Designing a minibinder against ribosomal silencing factor RsfS

A protein surface that mixes aromatic and aliphatic side chains with charged ones poses a double problem: a partner must cover the nonpolar groups without stranding the polar ones away from water. Such was the site on this target, ribosomal silencing factor RsfS from Bacteroidales, and the binder was a helical miniprotein of 84 residues. All structures and outcomes described here were predicted by a model, and none came from an experiment.

Target sequence: MDIAKKELETIAMAMLDKRAKNVISLDLRKIGTAIADYFVICNADSTTNVAAICDNIEKEMEEKCGRSVVRMQGKENAFWVIMDYADIVIHIFQTQYREFYRLEDLWADAVKTDYKDDEPDGE

Starting binder: GPDKTAPTAVMLEIMMAPDKEEGLEILRSFKELAKEESEEVAELFEKLIEAYEEGDEEKIFDLLPEAGKDPEVRRALRKVLARR

In silico complex, binder last:
Amino acid sequence: MDIAKKELETIAMAMLDKRAKNVISLDLRKIGTAIADYFVICNADSTTNVAAICDNIEKEMEEKCGRSVVRMQGKENAFWVIMDYADIVIHIFQTQYREFYRLEDLWADAVKTDYKDDEPDGE
Amino acid sequence: GPDKTAPTAVMLEIMMAPDKEEGLEILRSFKELAKEESEEVAELFEKLIEAYEEGDEEKIFDLLPEAGKDPEVRRALRKVLARR
Repeated sequence: MDIAKKELETIAMAMLDKRAKNVISLDLRKIGTAIADYFVICNADSTTNVAAICDNIEKEMEEKCGRSVVRMQGKENAFWVIMDYADIVIHIFQTQYREFYRLEDLWADAVKTDYKDDEPDGE
Repeated sequence: GPDKTAPTAVMLEIMMAPDKEEGLEILRSFKELAKEESEEVAELFEKLIEAYEEGDEEKIFDLLPEAGKDPEVRRALRKVLARR
């Protein structure tokens, strides 16, 4: 099994479990100037939910993948949080900043994977 | 396009800096390159350096997008990025 695929899915599911929006990963390995192998990007409407997503990612990465975050930036204000796992860099935006910066547009040629919930809300 | 993403590319470099010292070095490098392209963009980087030194994250997040509304600023930022 591809270890990166397992880790990307763990991160994406942790995001979706806390109702993150617009969850994607970018495969940057063929870009040549990438600062990581993968980015995983999502947003949430409140800074409280951004912080909750970060906490859930840390928990799930420890429990399922045995990995601890190397460095985290931006969690105090939770406008744009970076969780650096070295080969994977996670970006969690408050929605207005996702819309403003449009980070994924920097790498139009990256292979993008979209992650969606299995079931709609409102059961 | 490259013009529209230039503020984002600058911000990403700042956000990915491993510590405050490296972040300041990045900003000072951008300022020096900007002096050759646009005095207005060099002044933008001076404001960013001041905000960064103060730890004023809200100001840092607001300065680049606000300046980036001006297409001339975006073009100058793109040229600065290309020279790094």

The starting binder met the target mainly through helices 1 and 4. Along helix 1, T5, T8, M11, L12, M15 and M16 covered a largely nonpolar stretch that included target W80, I82, Y101, L103 and L106, while the backbone of binder M16 and A17 hydrogen-bonded to target R71. From helix 4, E57 hydrogen-bonded to target N77, and E58, F61 and P65 lay against the target aromatics F79, W80, Y97, F100 and Y101. Each step made one mutation in the current lead, meaning the best design up to that point, and was judged against it.

1. L12M, in helix 1, came out behind in the prediction. The leucine had rested against target F39, L103 and W107; methionine kept F39 and L103 but exchanged W107 for H91. Both side chains are nonpolar and similar in size, so the branched shape of leucine probably suited this spot better than a flexible, unbranched chain.

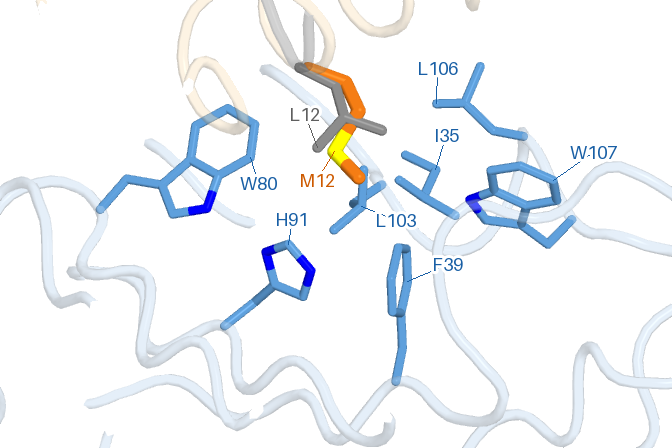
L12M is shown with the old side chain in gray, the new one in orange, and target residues including F39, H91, L103 and W107 in blue. These views use one predicted model apiece and draw its polar contacts as dashes; the text follows the consensus of the predictions, so the two can differ.

2. P65F, in helix 4, finished level with the current lead and was not kept. Proline had touched target F100 and Y101, whereas phenylalanine reached only F100. Binder F61 also lost its backbone hydrogen bond to target Y101, and binder L12 lost target F39. In this setting, a larger side chain brought no wider contact.

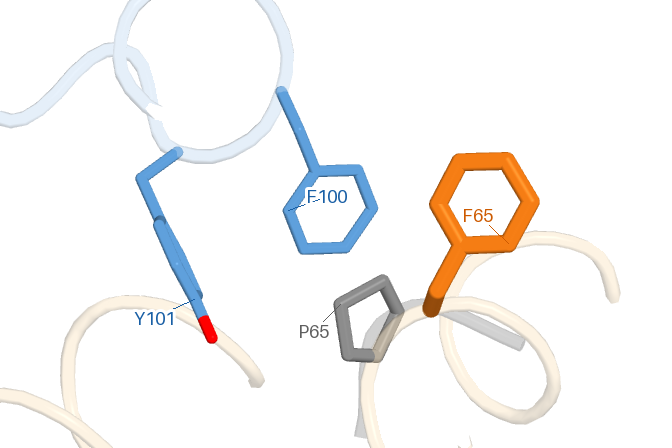
P65F is shown beside target F100 and Y101.

3. With M11R, in helix 1, the design fell far behind. Arginine lay against target W80 and Y101 as methionine had, but binder T5 lost target D105 and binder L12 lost target L103. A likely cost was that of drawing a charged group out of water into a space that a neutral side chain had filled.

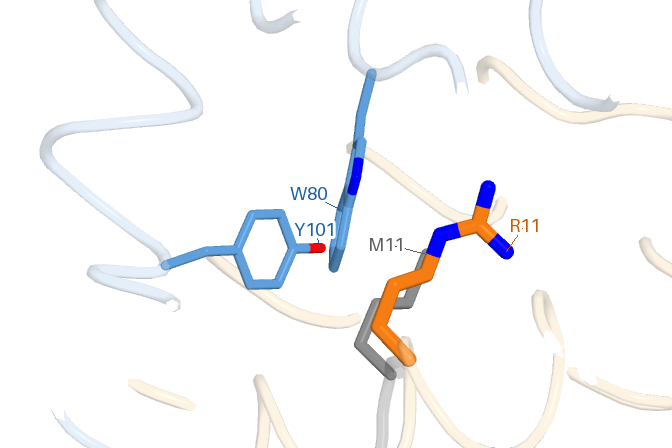
M11R appears with target W80 and Y101.

4. F61Y, in helix 4, left the prediction about where it was. Tyrosine retained the contacts with target F79, W80 and Y97 and the backbone hydrogen bond to Y101, but its side chain met N77 in place of Y101. The added hydroxyl seemed to shift the contacts without improving them, and phenylalanine stayed.

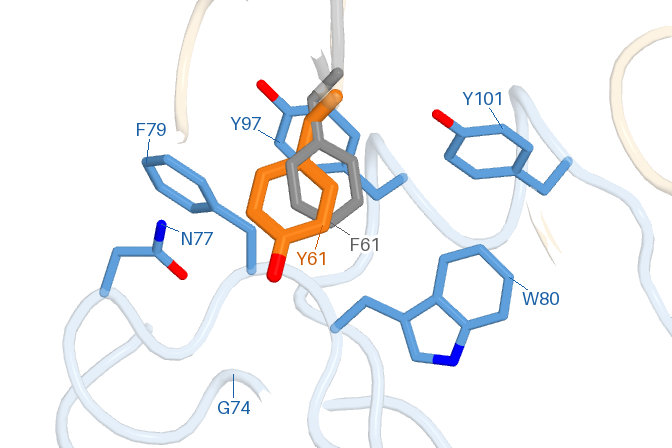
F61Y is drawn among target N77, F79, W80, Y97 and Y101.

5. K59R, also in helix 4, came out neither ahead nor behind. Neither lysine nor arginine made lasting contact with the target, and the positive charge was conserved. Binder E57 settled against target N77, already its hydrogen-bond partner, to no evident benefit.

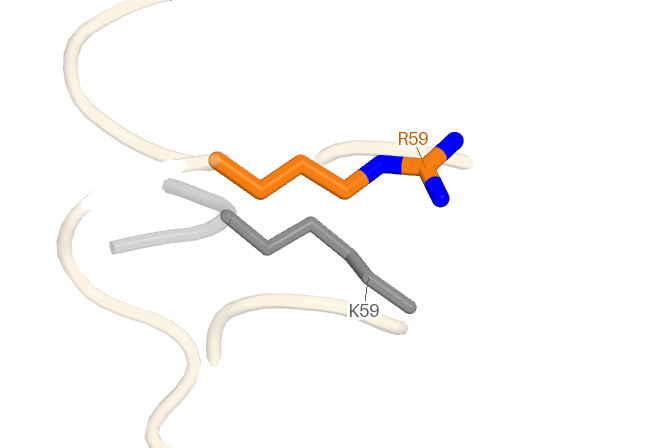
K59R is shown with no target residue near enough to draw.

6. A76S, in helix 5, made no real difference to the prediction. Both alanine and serine lay away from the interface, so the new hydroxyl had no target partner. The closer contact between binder E57 and target N77 appeared here too.

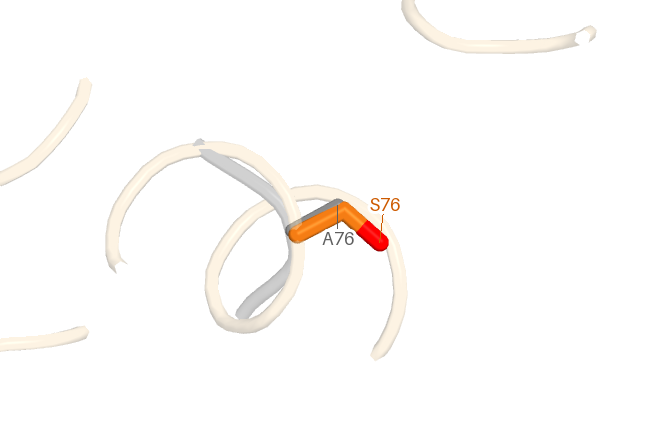
A76S is shown without target residues, none being close enough.

7. E58I, in helix 4, ran even with the current lead, which was still the starting design. Isoleucine leaned on target F79 just as glutamate had, and binder E57 again drew against target N77. The nonpolar stem of glutamate may already have supplied what that ring could use.

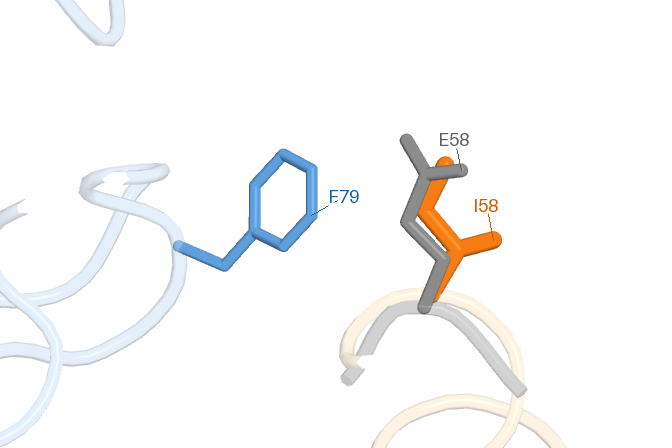
E58I is drawn next to target F79.

8. M11Y, in helix 1, put the design far behind. Methionine had contacted target W80 and Y101, but tyrosine held only W80; binder M15 also lost target W80, and binder E58 lost target F79. Taken with M11R, this suggested a space that accepted a slim, neutral chain and accommodated larger, more polar groups poorly.

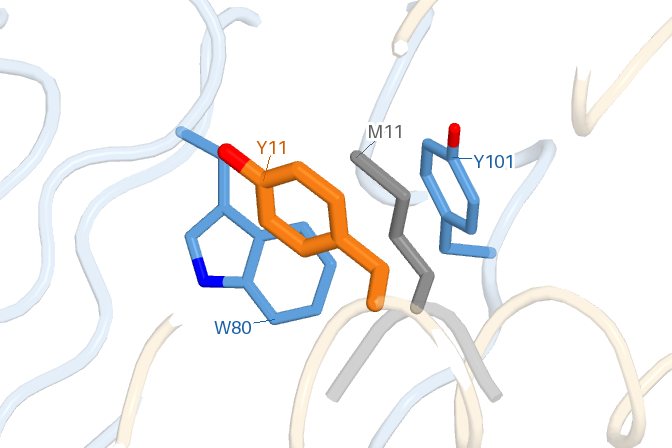
M11Y is shown with target W80 and Y101.

9. A17P, in the loop after helix 1, came out behind. The alanine backbone had hydrogen-bonded to target R71, whereas proline only grazed R71 and Q73, and binder L12 lost target F39. Proline restricts backbone geometry and may have kept the loop from presenting itself to the arginine.

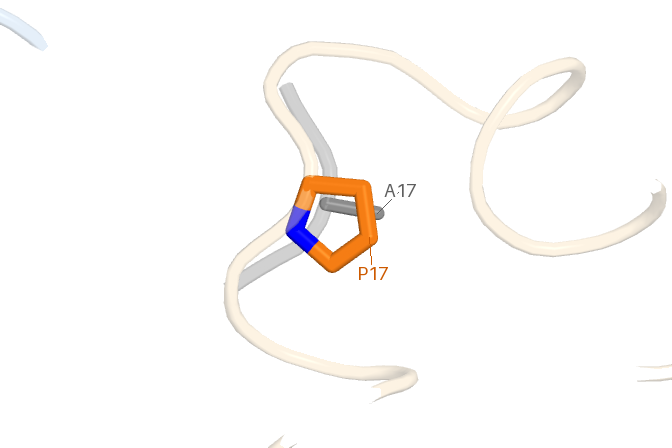
A17P is shown with no target residue within drawing range.

10. T5L, in helix 1, came out ahead in the prediction and became the current lead. Leucine met the same target residues as threonine, D105 and L106, but its larger nonpolar surface plausibly covered L106 better. Other contacts shifted as well: binder E57 closed on target N77, binder L12 left target F39, and target Y101 lost both its contact with binder P65 and its hydrogen bond to the backbone of binder F61.

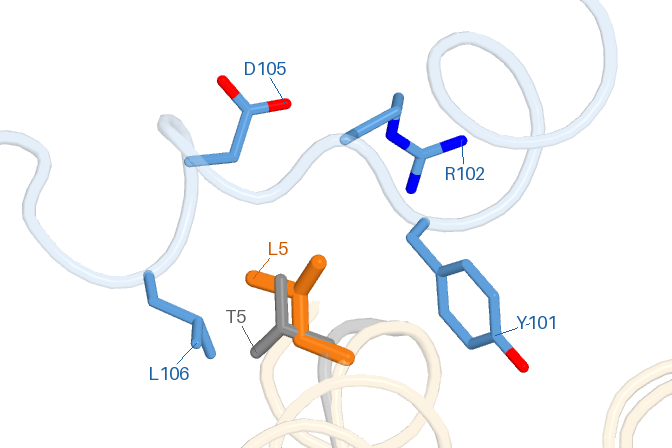
T5L appears alongside target Y101, R102, D105 and L106.

11. F61Y, repeated in helix 4 with L5 now present, fell behind. Tyrosine kept target F79, W80 and Y97 and regained the backbone hydrogen bond to Y101, but gave up side-chain packing against that residue. Binder L12 traded target W80 for F39. The contacts did not clearly explain why a previously neutral mutation now carried a cost.

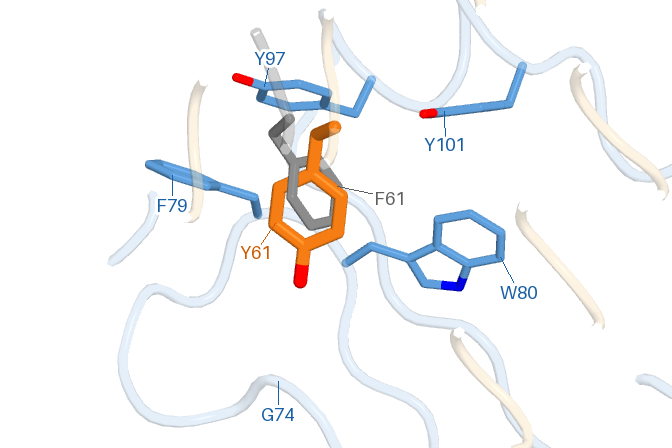
F61Y is shown with target F79, W80, Y97 and Y101.

12. L12V, in helix 1, landed far behind the current lead. Leucine had reached target W80, L103 and W107, while valine, one carbon shorter, reached only W107. Renewed contacts from binder F61 and P65 to target Y101 did not compensate. Together with L12M, this implied that the position needed both the reach and the shape of leucine.

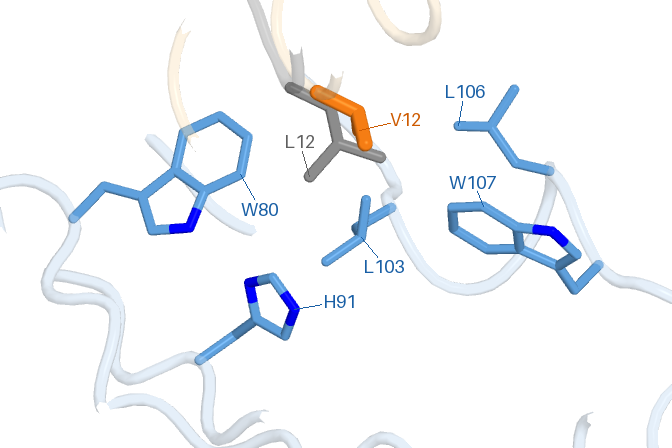
L12V is drawn among target W80, H91, L103, L106 and W107.

13. F61I, in helix 4, ended roughly level and was not carried forward. Isoleucine preserved the contacts with target F79, W80, Y97 and Y101, so an aromatic ring was apparently dispensable. Hydrogen bonds formed from its backbone to target Y101, from binder D62 to target Y97, and from binder E57 to the backbone of target N77, while binder L12 lost target W80. Additional hydrogen bonds alone did not ensure a better prediction.

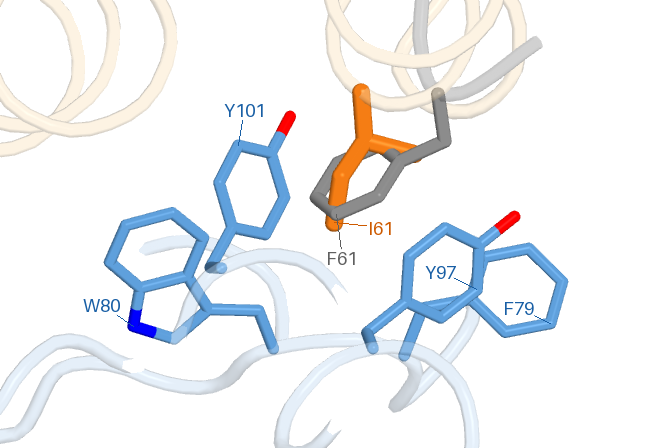
F61I appears with target F79, W80, Y97 and Y101.

14. F61H, at the same helix 4 position, moved ahead and joined T5L in the current lead. Histidine kept the packing against target F79, W80, Y97 and Y101 and added a side-chain hydrogen bond to Y101; binder M15 also gained target Q73. A compact ring with polar nitrogens can both pack and hydrogen-bond. Phenylalanine, tyrosine and isoleucine had bonded to target Y101 only through their backbone, which may explain the advantage.

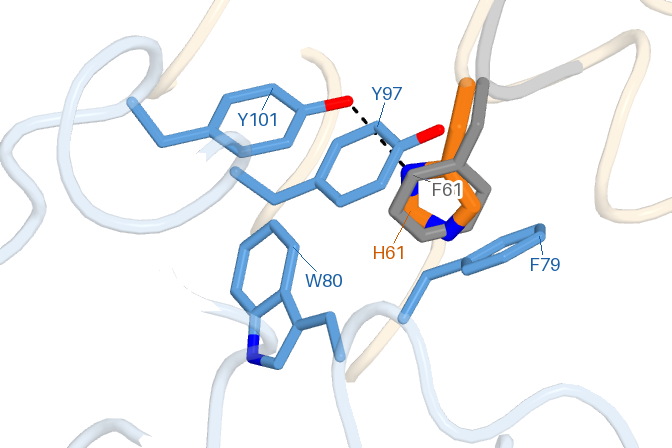
F61H is shown among target F79, W80, Y97 and Y101.

15. M16W, at the end of helix 1, came out far behind. Tryptophan retained target I82 and V89 and the backbone hydrogen bond to R71, and it added I35. Despite some gains elsewhere, contacts were lost along the helix: binder T8 with target L106, binder L12 with target L103, and binder M15 with target Q73. The bulky indole may have pushed helix 1 out of its seat.

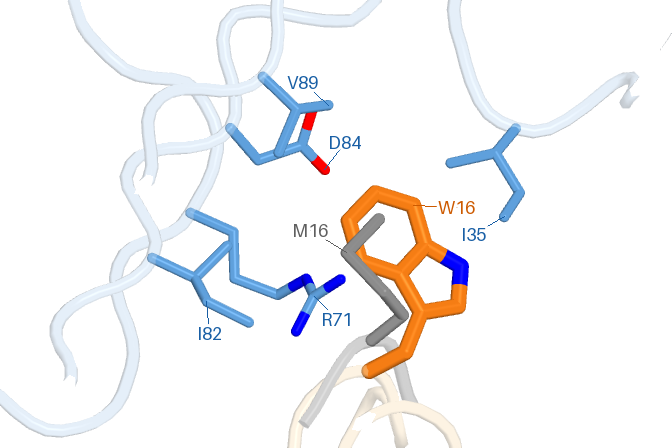
M16W is drawn with target I35, R71, I82, D84 and V89.

16. P65F, made in helix 4 of a binder carrying L5 and H61, came out ahead and was kept. Proline had touched only target F100, whereas phenylalanine spanned Y97, F100 and Y101, a natural setting for an aromatic ring. Binder M15 gained a backbone hydrogen bond to target R71, and binder H61 lost target W80. Since this mutation had been neutral in step 2, its value apparently depended on T5L, F61H or both.

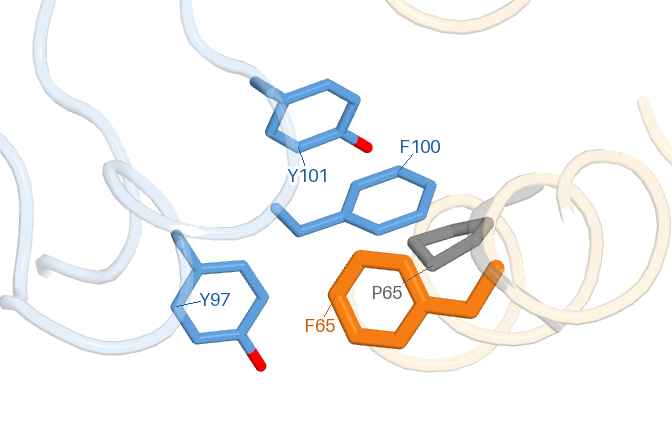
P65F appears beside target Y97, F100 and Y101.

17. K4E, in helix 1, finished about even with the current lead and was not adopted. Lysine had only brushed target R102, while glutamate formed a salt bridge with it, and binder L5 reached it too. Water competes strongly for charged groups at the rim of an interface, which may be why the pairing added so little.

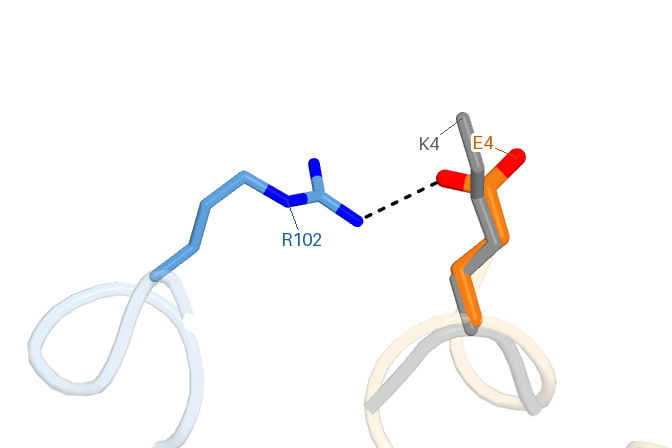
K4E is shown next to target R102.

The best design overall carried T5L, F61H and P65F. It came out far ahead of the starting binder, and its interface was predicted with confidence.

Final binder: GPDKLAPTAVMLEIMMAPDKEEGLEILRSFKELAKEESEEVAELFEKLIEAYEEGDEEKIHDLLFEAGKDPEVRRALRKVLARR

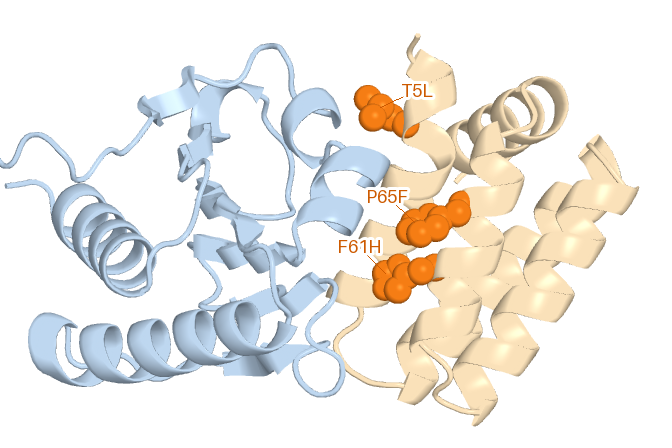
The whole final complex is shown with the target in pale blue, the binder in pale orange, and the side chains changed by T5L, F61H and P65F as orange spheres.

On binder helix 1, the predictions favored a closely fitted, mostly aliphatic face: leucine at position 5 against target L106, methionine at 11 against target W80 and Y101, leucine at 12 against target W80, L103 and W107, and methionine at 16 against target I35, I82 and V89. Binder T8 and M15 also belonged to this face, though neither was varied. Where the helix ended, the favored design offered the backbone of residues 15 to 17 to target R71.

On binder helix 4, the predictions favored histidine at 61, able to pack among the target aromatics and hydrogen-bond to Y101, and phenylalanine at 65 once L5 and H61 were present. They were indifferent to a salt bridge from position 4, to isoleucine at 58 and to conservative changes away from the interface. The choices to avoid, as modelled, were arginine or tyrosine at 11, a shorter or unbranched chain at 12, tryptophan at 16, proline at 17 and, alongside L5, tyrosine at 61.